Interviewer: How does a binder grip a site where oily side chains, which favor burial, lie beside charges that need water or a polar partner? Our target is a nucleotidyltransferase family protein from Verrucomicrobiota.

The target sequence: MGLSKDWREFLELLNSRGVDYVIVGAHSLALHGRPRYTGDLDILVRSTPENARMLVDILNEFGFAASGFKESDFLKAEQLIQLGRAPTRIDLLTSISGVSSEEAFATKVSAELDGISVFVLAKDALIRNKRAVGRPQDLADLDVLDS

The starting nanobody: QVQLQESGGGLVQAGGSLRLSCAASGGTSRLGFMAWFRQAPGKAREFAAGIDLRGGITDYEDSVKGRFTISRDNAKNTMYLQMNSLKPEDTAVYYCAAIARRRSSGDLGGLIYAYWGKGTQVTVSS

Designer: Structures here are predicted, and binding verdicts are computed from them, not measured. Numbering runs sequentially along each chain, not by an antibody scheme. The nanobody mainly uses its third binding loop, CDR3, to meet the target's nonpolar Phe62, Phe64, Leu83 and Ile90 and a helix bearing Lys5, Asp6 and Glu9.

Interviewer: Does I112L, in CDR3, make this binder stickier?

Designer: Yes, it is predicted to be stickier, and becomes the best design so far. Leucine keeps the backbone hydrogen bond to target Asp6 and still rests against Phe64, Leu83 and Ile90, trading Phe62 and Thr88 for Arg89. Binder Gly110 gains a backbone-to-backbone bond with target Asp6, so moving the side chain's branch may seat the loop better.

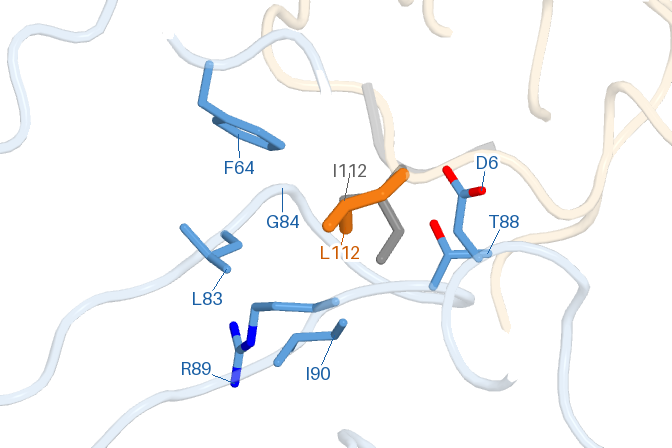
I112L beside target Asp6, Phe64, Leu83 and Ile90, with the old side chain gray, the new orange and target residues blue. Dashes in these pictures mark polar contacts in a single prediction; only those that persist from model to model count as bonds in the text.

Interviewer: I'd welcome your opinion on whether R30S/I99R pushes affinity up or down.

Designer: Down, in the prediction. Binder position 30, in CDR1, has no lasting contact either way. In CDR3, Arg99 exchanges isoleucine's packing against target Gly63 and Phe64 for a salt bridge to Asp6 and a hydrogen bond to the Phe62 backbone. Binder Gly110 loses its Asp6 bond, though neither substitution can be blamed alone.

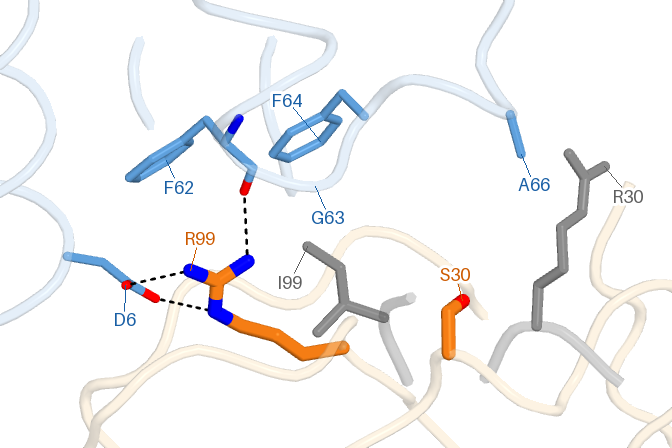
R30S/I99R, with target Asp6, Phe62, Gly63 and Phe64.

Interviewer: Might I99Y/S105D be expected to bind more poorly?

Designer: Yes, far poorer binding is expected. In CDR3, Ile99 lies against target Gly63 and Phe64, while Ser105 grazes target Lys5. The variant cannot be placed reliably, so its contacts offer no explanation.

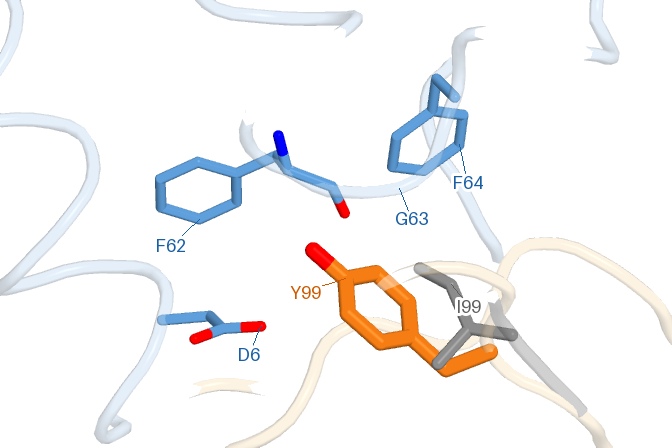
I99Y laid onto the earlier design's pose, near target Asp6, Phe62 and Phe64.

Interviewer: Does I99R alone improve binding, or is it a liability?

Designer: It is a predicted liability here. Arginine again reaches target Asp6 and Phe62 at the expense of nonpolar packing, while binder Arg45 and Leu111 lose hydrogen bonds to target Ala86 and Thr88. In this setting, the salt bridge apparently fails to repay those losses.

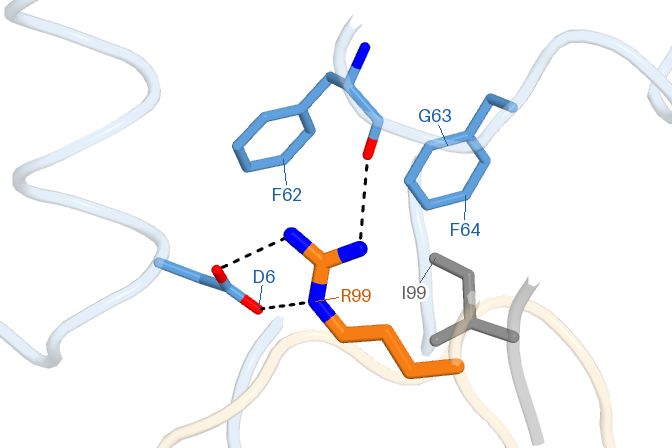
I99R, with target Asp6, Phe62, Gly63 and Phe64.

Interviewer: Does S105Y make the binder stickier?

Designer: No, it is modelled as far less sticky. Where serine only brushes target Lys5, tyrosine bonds to it through its own backbone. But binder Asp107 and Leu111 stop packing against that lysine, and Gly110 loses its bond to target Asp6. The bulky ring may unsettle the loop.

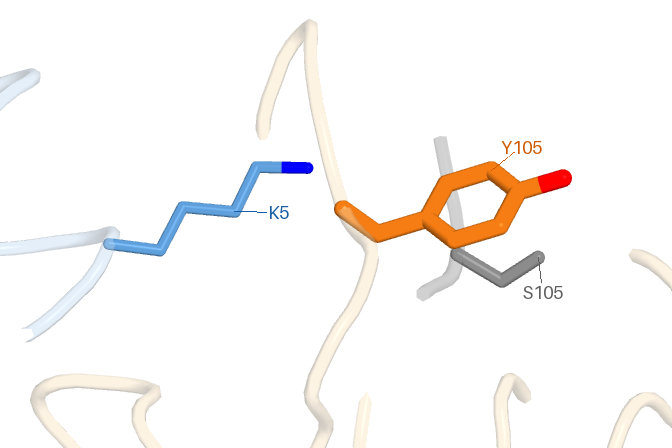
S105Y beside target Lys5.

Interviewer: In your opinion, does R103Y push affinity up or down?

Designer: Sharply down, as computed. Arg103, in CDR3, has no persistent target contact in the best design so far, and the variant has no dependable pose. The contacts leave this unexplained.

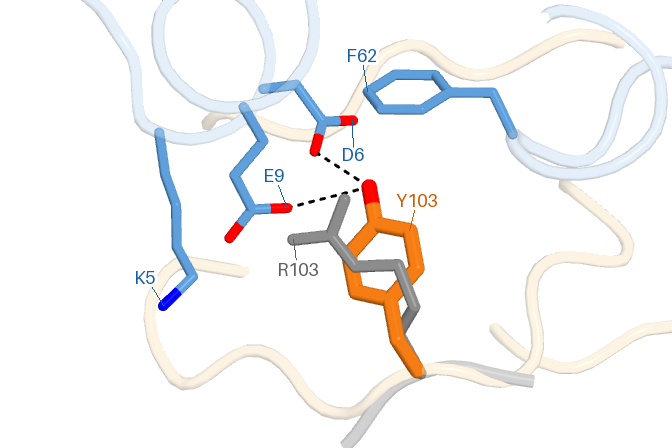
R103Y, with target Lys5, Asp6, Glu9 and Phe62.

Interviewer: Might G110S/L112M bind more poorly?

Designer: Yes, much poorer binding is expected. Both original CDR3 residues bond to target Asp6 through their backbones, and Leu112 also occupies the nonpolar patch. The variant's placement is uncertain. Serine might restrict the backbone, or flexible methionine might fit badly, but their effects cannot be separated.

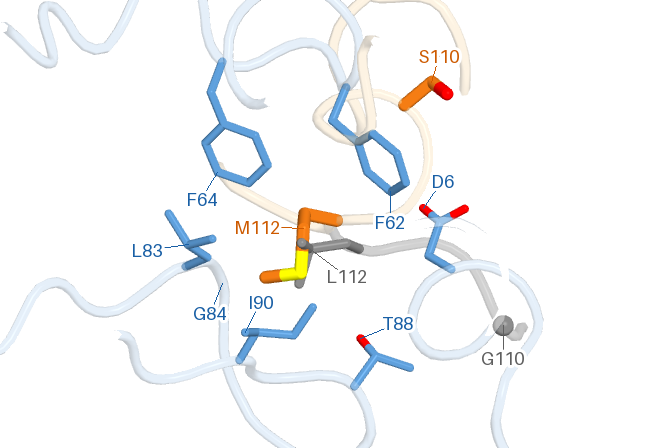
G110S/L112M laid onto the earlier design's pose, near target Asp6, Phe64 and Leu83.

Interviewer: Does A100N improve binding, or is it a liability?

Designer: It is a large predicted liability. Ala100, in CDR3, only skims target Gly63, and the asparagine variant has no trustworthy pose. Perhaps there is little room for a larger, polar group.

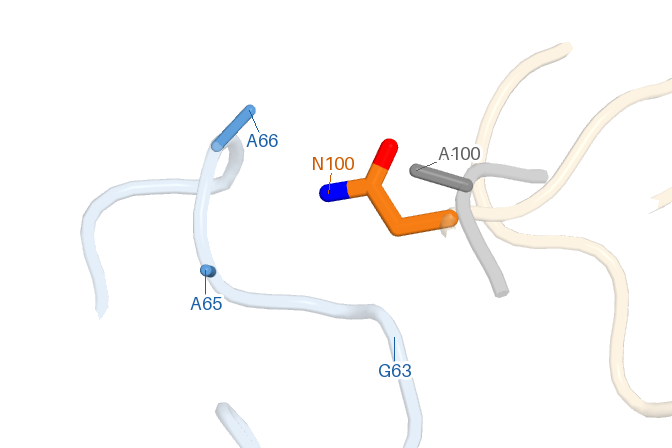
A100N, with target Gly63, Ala65 and Ala66.

Interviewer: Does I99Y alone make the binder stickier?

Designer: No, it is predicted to be about equally sticky, so Ile99 stays. Tyrosine leaves target Gly63 and Phe64 to touch and hydrogen-bond Asp6. Binder Arg101 gains a salt bridge to target Glu9 while binder Gly110 loses its Asp6 bond, so gains may offset losses. This suggests the earlier I99Y/S105D result comes from S105D or the combination.

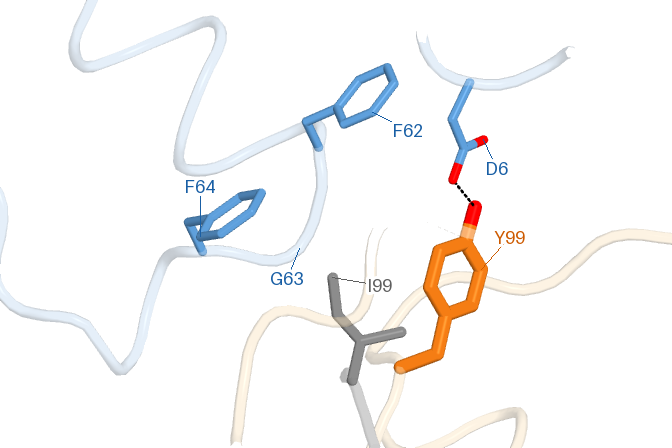
I99Y, with target Asp6, Phe62, Gly63 and Phe64.

Interviewer: Would you say S104R/L112D pushes affinity up or down?

Designer: Far down, by prediction. Ser104, in CDR3, lightly touches target Lys5, while binder Leu112 nestles among target Phe64, Leu83 and Ile90. No reliable pose emerges for the variant. Burying aspartate's charge there is probably costly, although Arg104 may contribute.

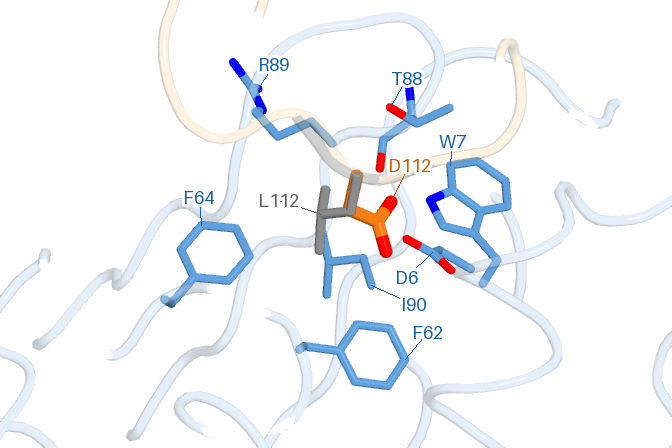
L112D laid onto the earlier design's pose, near target Asp6, Phe62, Phe64 and Ile90.

Interviewer: Might L111N be expected to bind more poorly?

Designer: Yes, far poorer binding is expected. Leu111, in CDR3, leans on target Lys5 and Asp6, with a backbone bond to Thr88. Asparagine scarcely reaches Asp6 and Thr88, and binder Gly110 loses its Asp6 bond. Leucine's nonpolar bulk may brace this stretch.

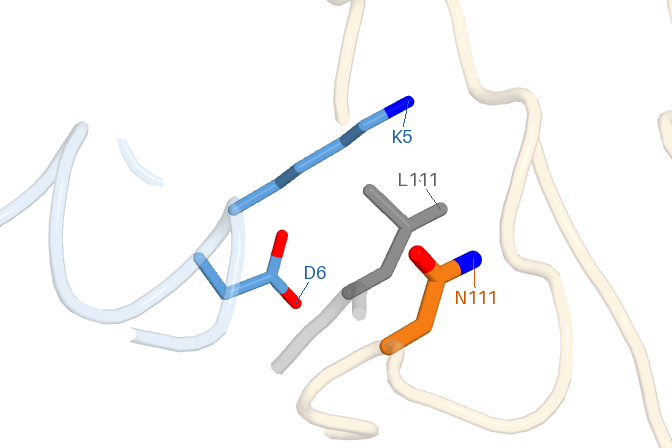
L111N beside target Lys5 and Asp6.

Interviewer: Does G55S/L112V improve binding, or is it a liability?

Designer: It improves predicted binding, and both substitutions enter the best design so far. Binder position 55, in CDR2, has no stable contact before or after. Val112 keeps the backbone bond to target Asp6 and most of leucine's packing, exchanging Arg89 for Phe62 and Thr88. Binder Arg101 also settles against target Phe62. Compact valine may fit better, though this trial does not isolate it.

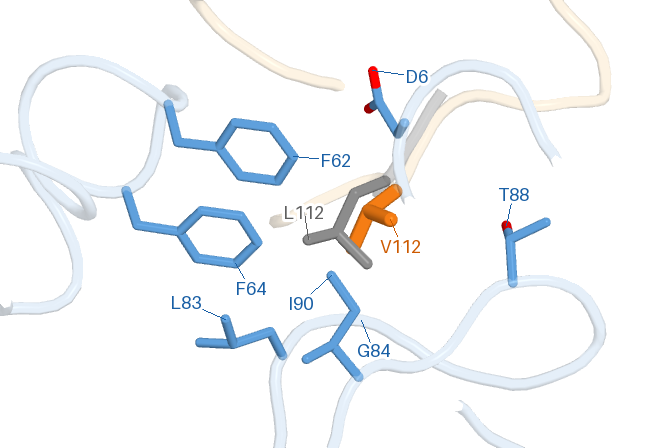
L112V, with target Asp6, Phe62, Phe64, Leu83, Thr88 and Ile90.

Interviewer: Does D107W/G110Q make that binder stickier?

Designer: No, it is computed to be far less sticky. In CDR3, Asp107 rests on target Lys5, and Gly110 pairs its backbone with that of target Asp6. The variant has no credible placement. Both changes add bulk, and either could disturb that close approach.

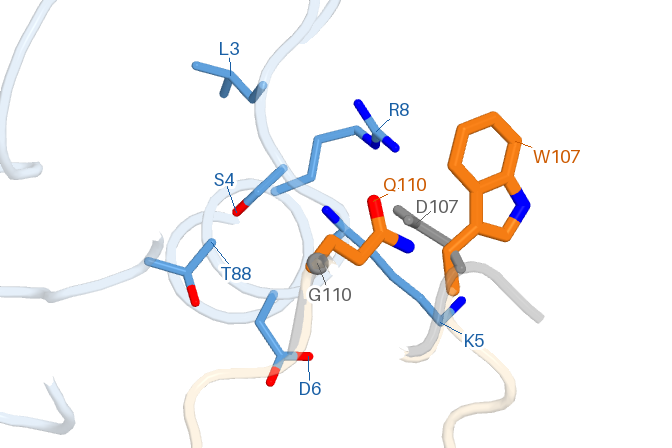
D107W/G110Q laid onto the earlier design's pose, near target Ser4, Lys5 and Asp6.

Interviewer: What is your view of S104N/Y113F: affinity up or down?

Designer: Steeply down, in the prediction. Both CDR3 residues make only glancing contacts, Ser104 with target Lys5 and Tyr113 with target Phe64, Gly84 and Arg85. The variant's pose is unresolved, and such light contacts do not explain the drop.

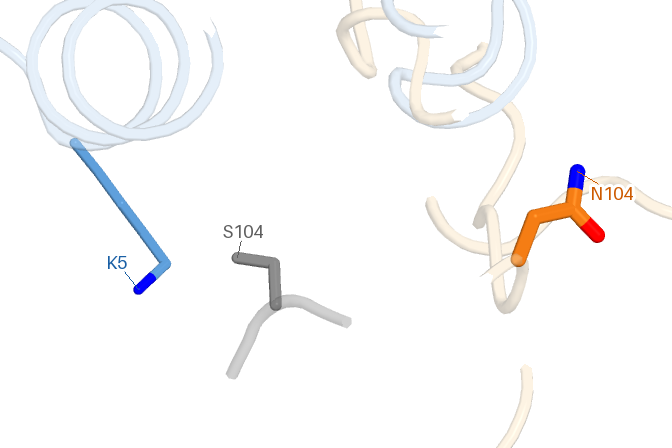
S104N laid onto the earlier design's pose, near target Lys5.

Interviewer: Might V112I bind more poorly?

Designer: Yes, much poorer binding is expected. Isoleucine touches the same target residues as valine, but its neighbors shift: binder Gly110 and Arg101 lose their bonds to target Asp6, while binder Arg102 gains salt bridges to Asp6 and Glu9. One extra carbon seems to alter how the loop sits. Since Ser55 stays, valine itself matters.

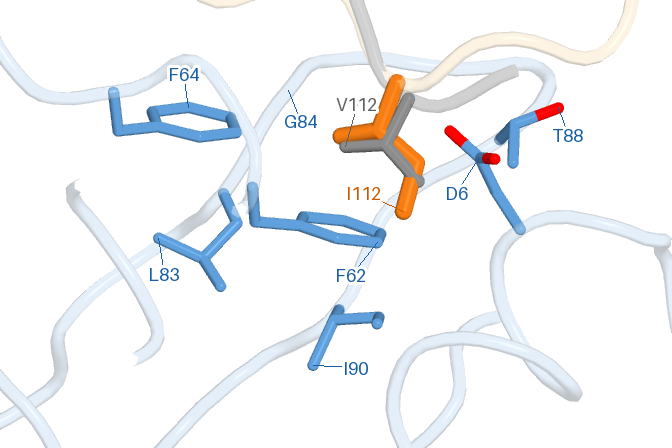
V112I, with target Asp6, Phe62, Phe64, Leu83 and Ile90.

Interviewer: Does I99R/G106D improve binding, or is it a liability?

Designer: It improves modelled binding, and both substitutions are kept. Arg99 again trades packing on target Gly63 and Phe64 for bonds to Asp6 and the Phe62 backbone. In CDR3, Gly106 grazes target Lys5, whereas Asp106 has no regular partner. Binder Arg101 releases target Asp6 and Phe62, binder Arg102 engages target Glu9 and Phe62, and binder Asp107 bonds to the target's Lys5 backbone. Since I99R alone fares worse in the Leu112 design, its value may depend on Asp106, the G55S/L112V background, or both.

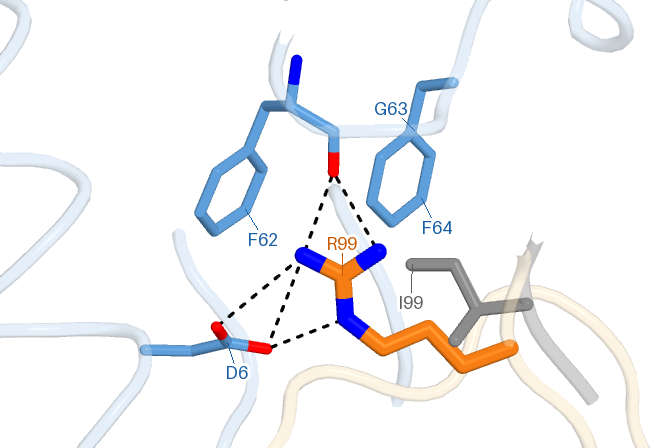
I99R, with target Asp6, Phe62, Gly63 and Phe64.

Interviewer: Which design is best overall?

Designer: The one carrying G55S/I99R/G106D/I112V relative to the start. It is predicted to bind far better, with a confidently modelled interface.

Its sequence: QVQLQESGGGLVQAGGSLRLSCAASGGTSRLGFMAWFRQAPGKAREFAAGIDLRSGITDYEDSVKGRFTISRDNAKNTMYLQMNSLKPEDTAVYYCAARARRRSSDDLGGLVYAYWGKGTQVTVSS

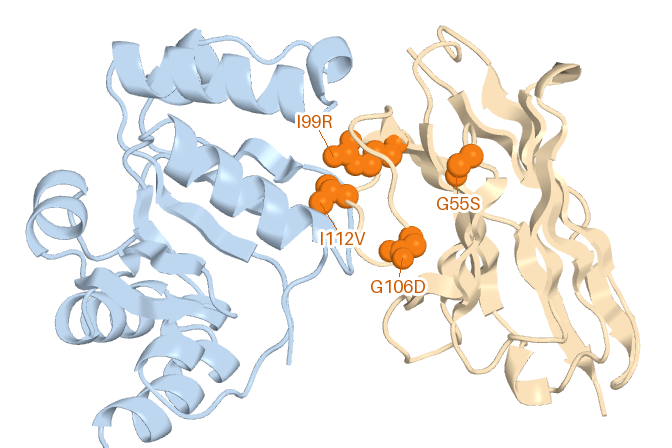
The whole final complex, with the target pale blue, the binder pale orange and side chains that differ from the start as orange spheres.

Interviewer: What does this target want from a binder?

Designer: The predictions favor a compact nonpolar side chain at binder position 112, with valine the best tried, against target Phe62, Phe64, Leu83 and Ile90. Beside it, they favor glycine at 110, bonded to the target's Asp6 backbone, and leucine at 111, covering target Lys5 and Asp6.

Arginines answer the target's acids: binder Arg102 and Arg103 pair with Glu9, and Arg99 with Asp6, although Arg99 is favored only alongside the other retained substitutions. In the binder's framework, Phe37 and Trp116 rest on target Pro87 and Arg85.

The predictions favor keeping binder Ala100 and Ser105 small, and avoiding tyrosine at 103 or asparagine at 111. Less certainly, because the evidence comes from paired substitutions, they discourage a negative charge at 112 and replacing Ser104, Asp107, Gly110 or Tyr113. Any new bond needs weighing against what the rest of the loop gives up.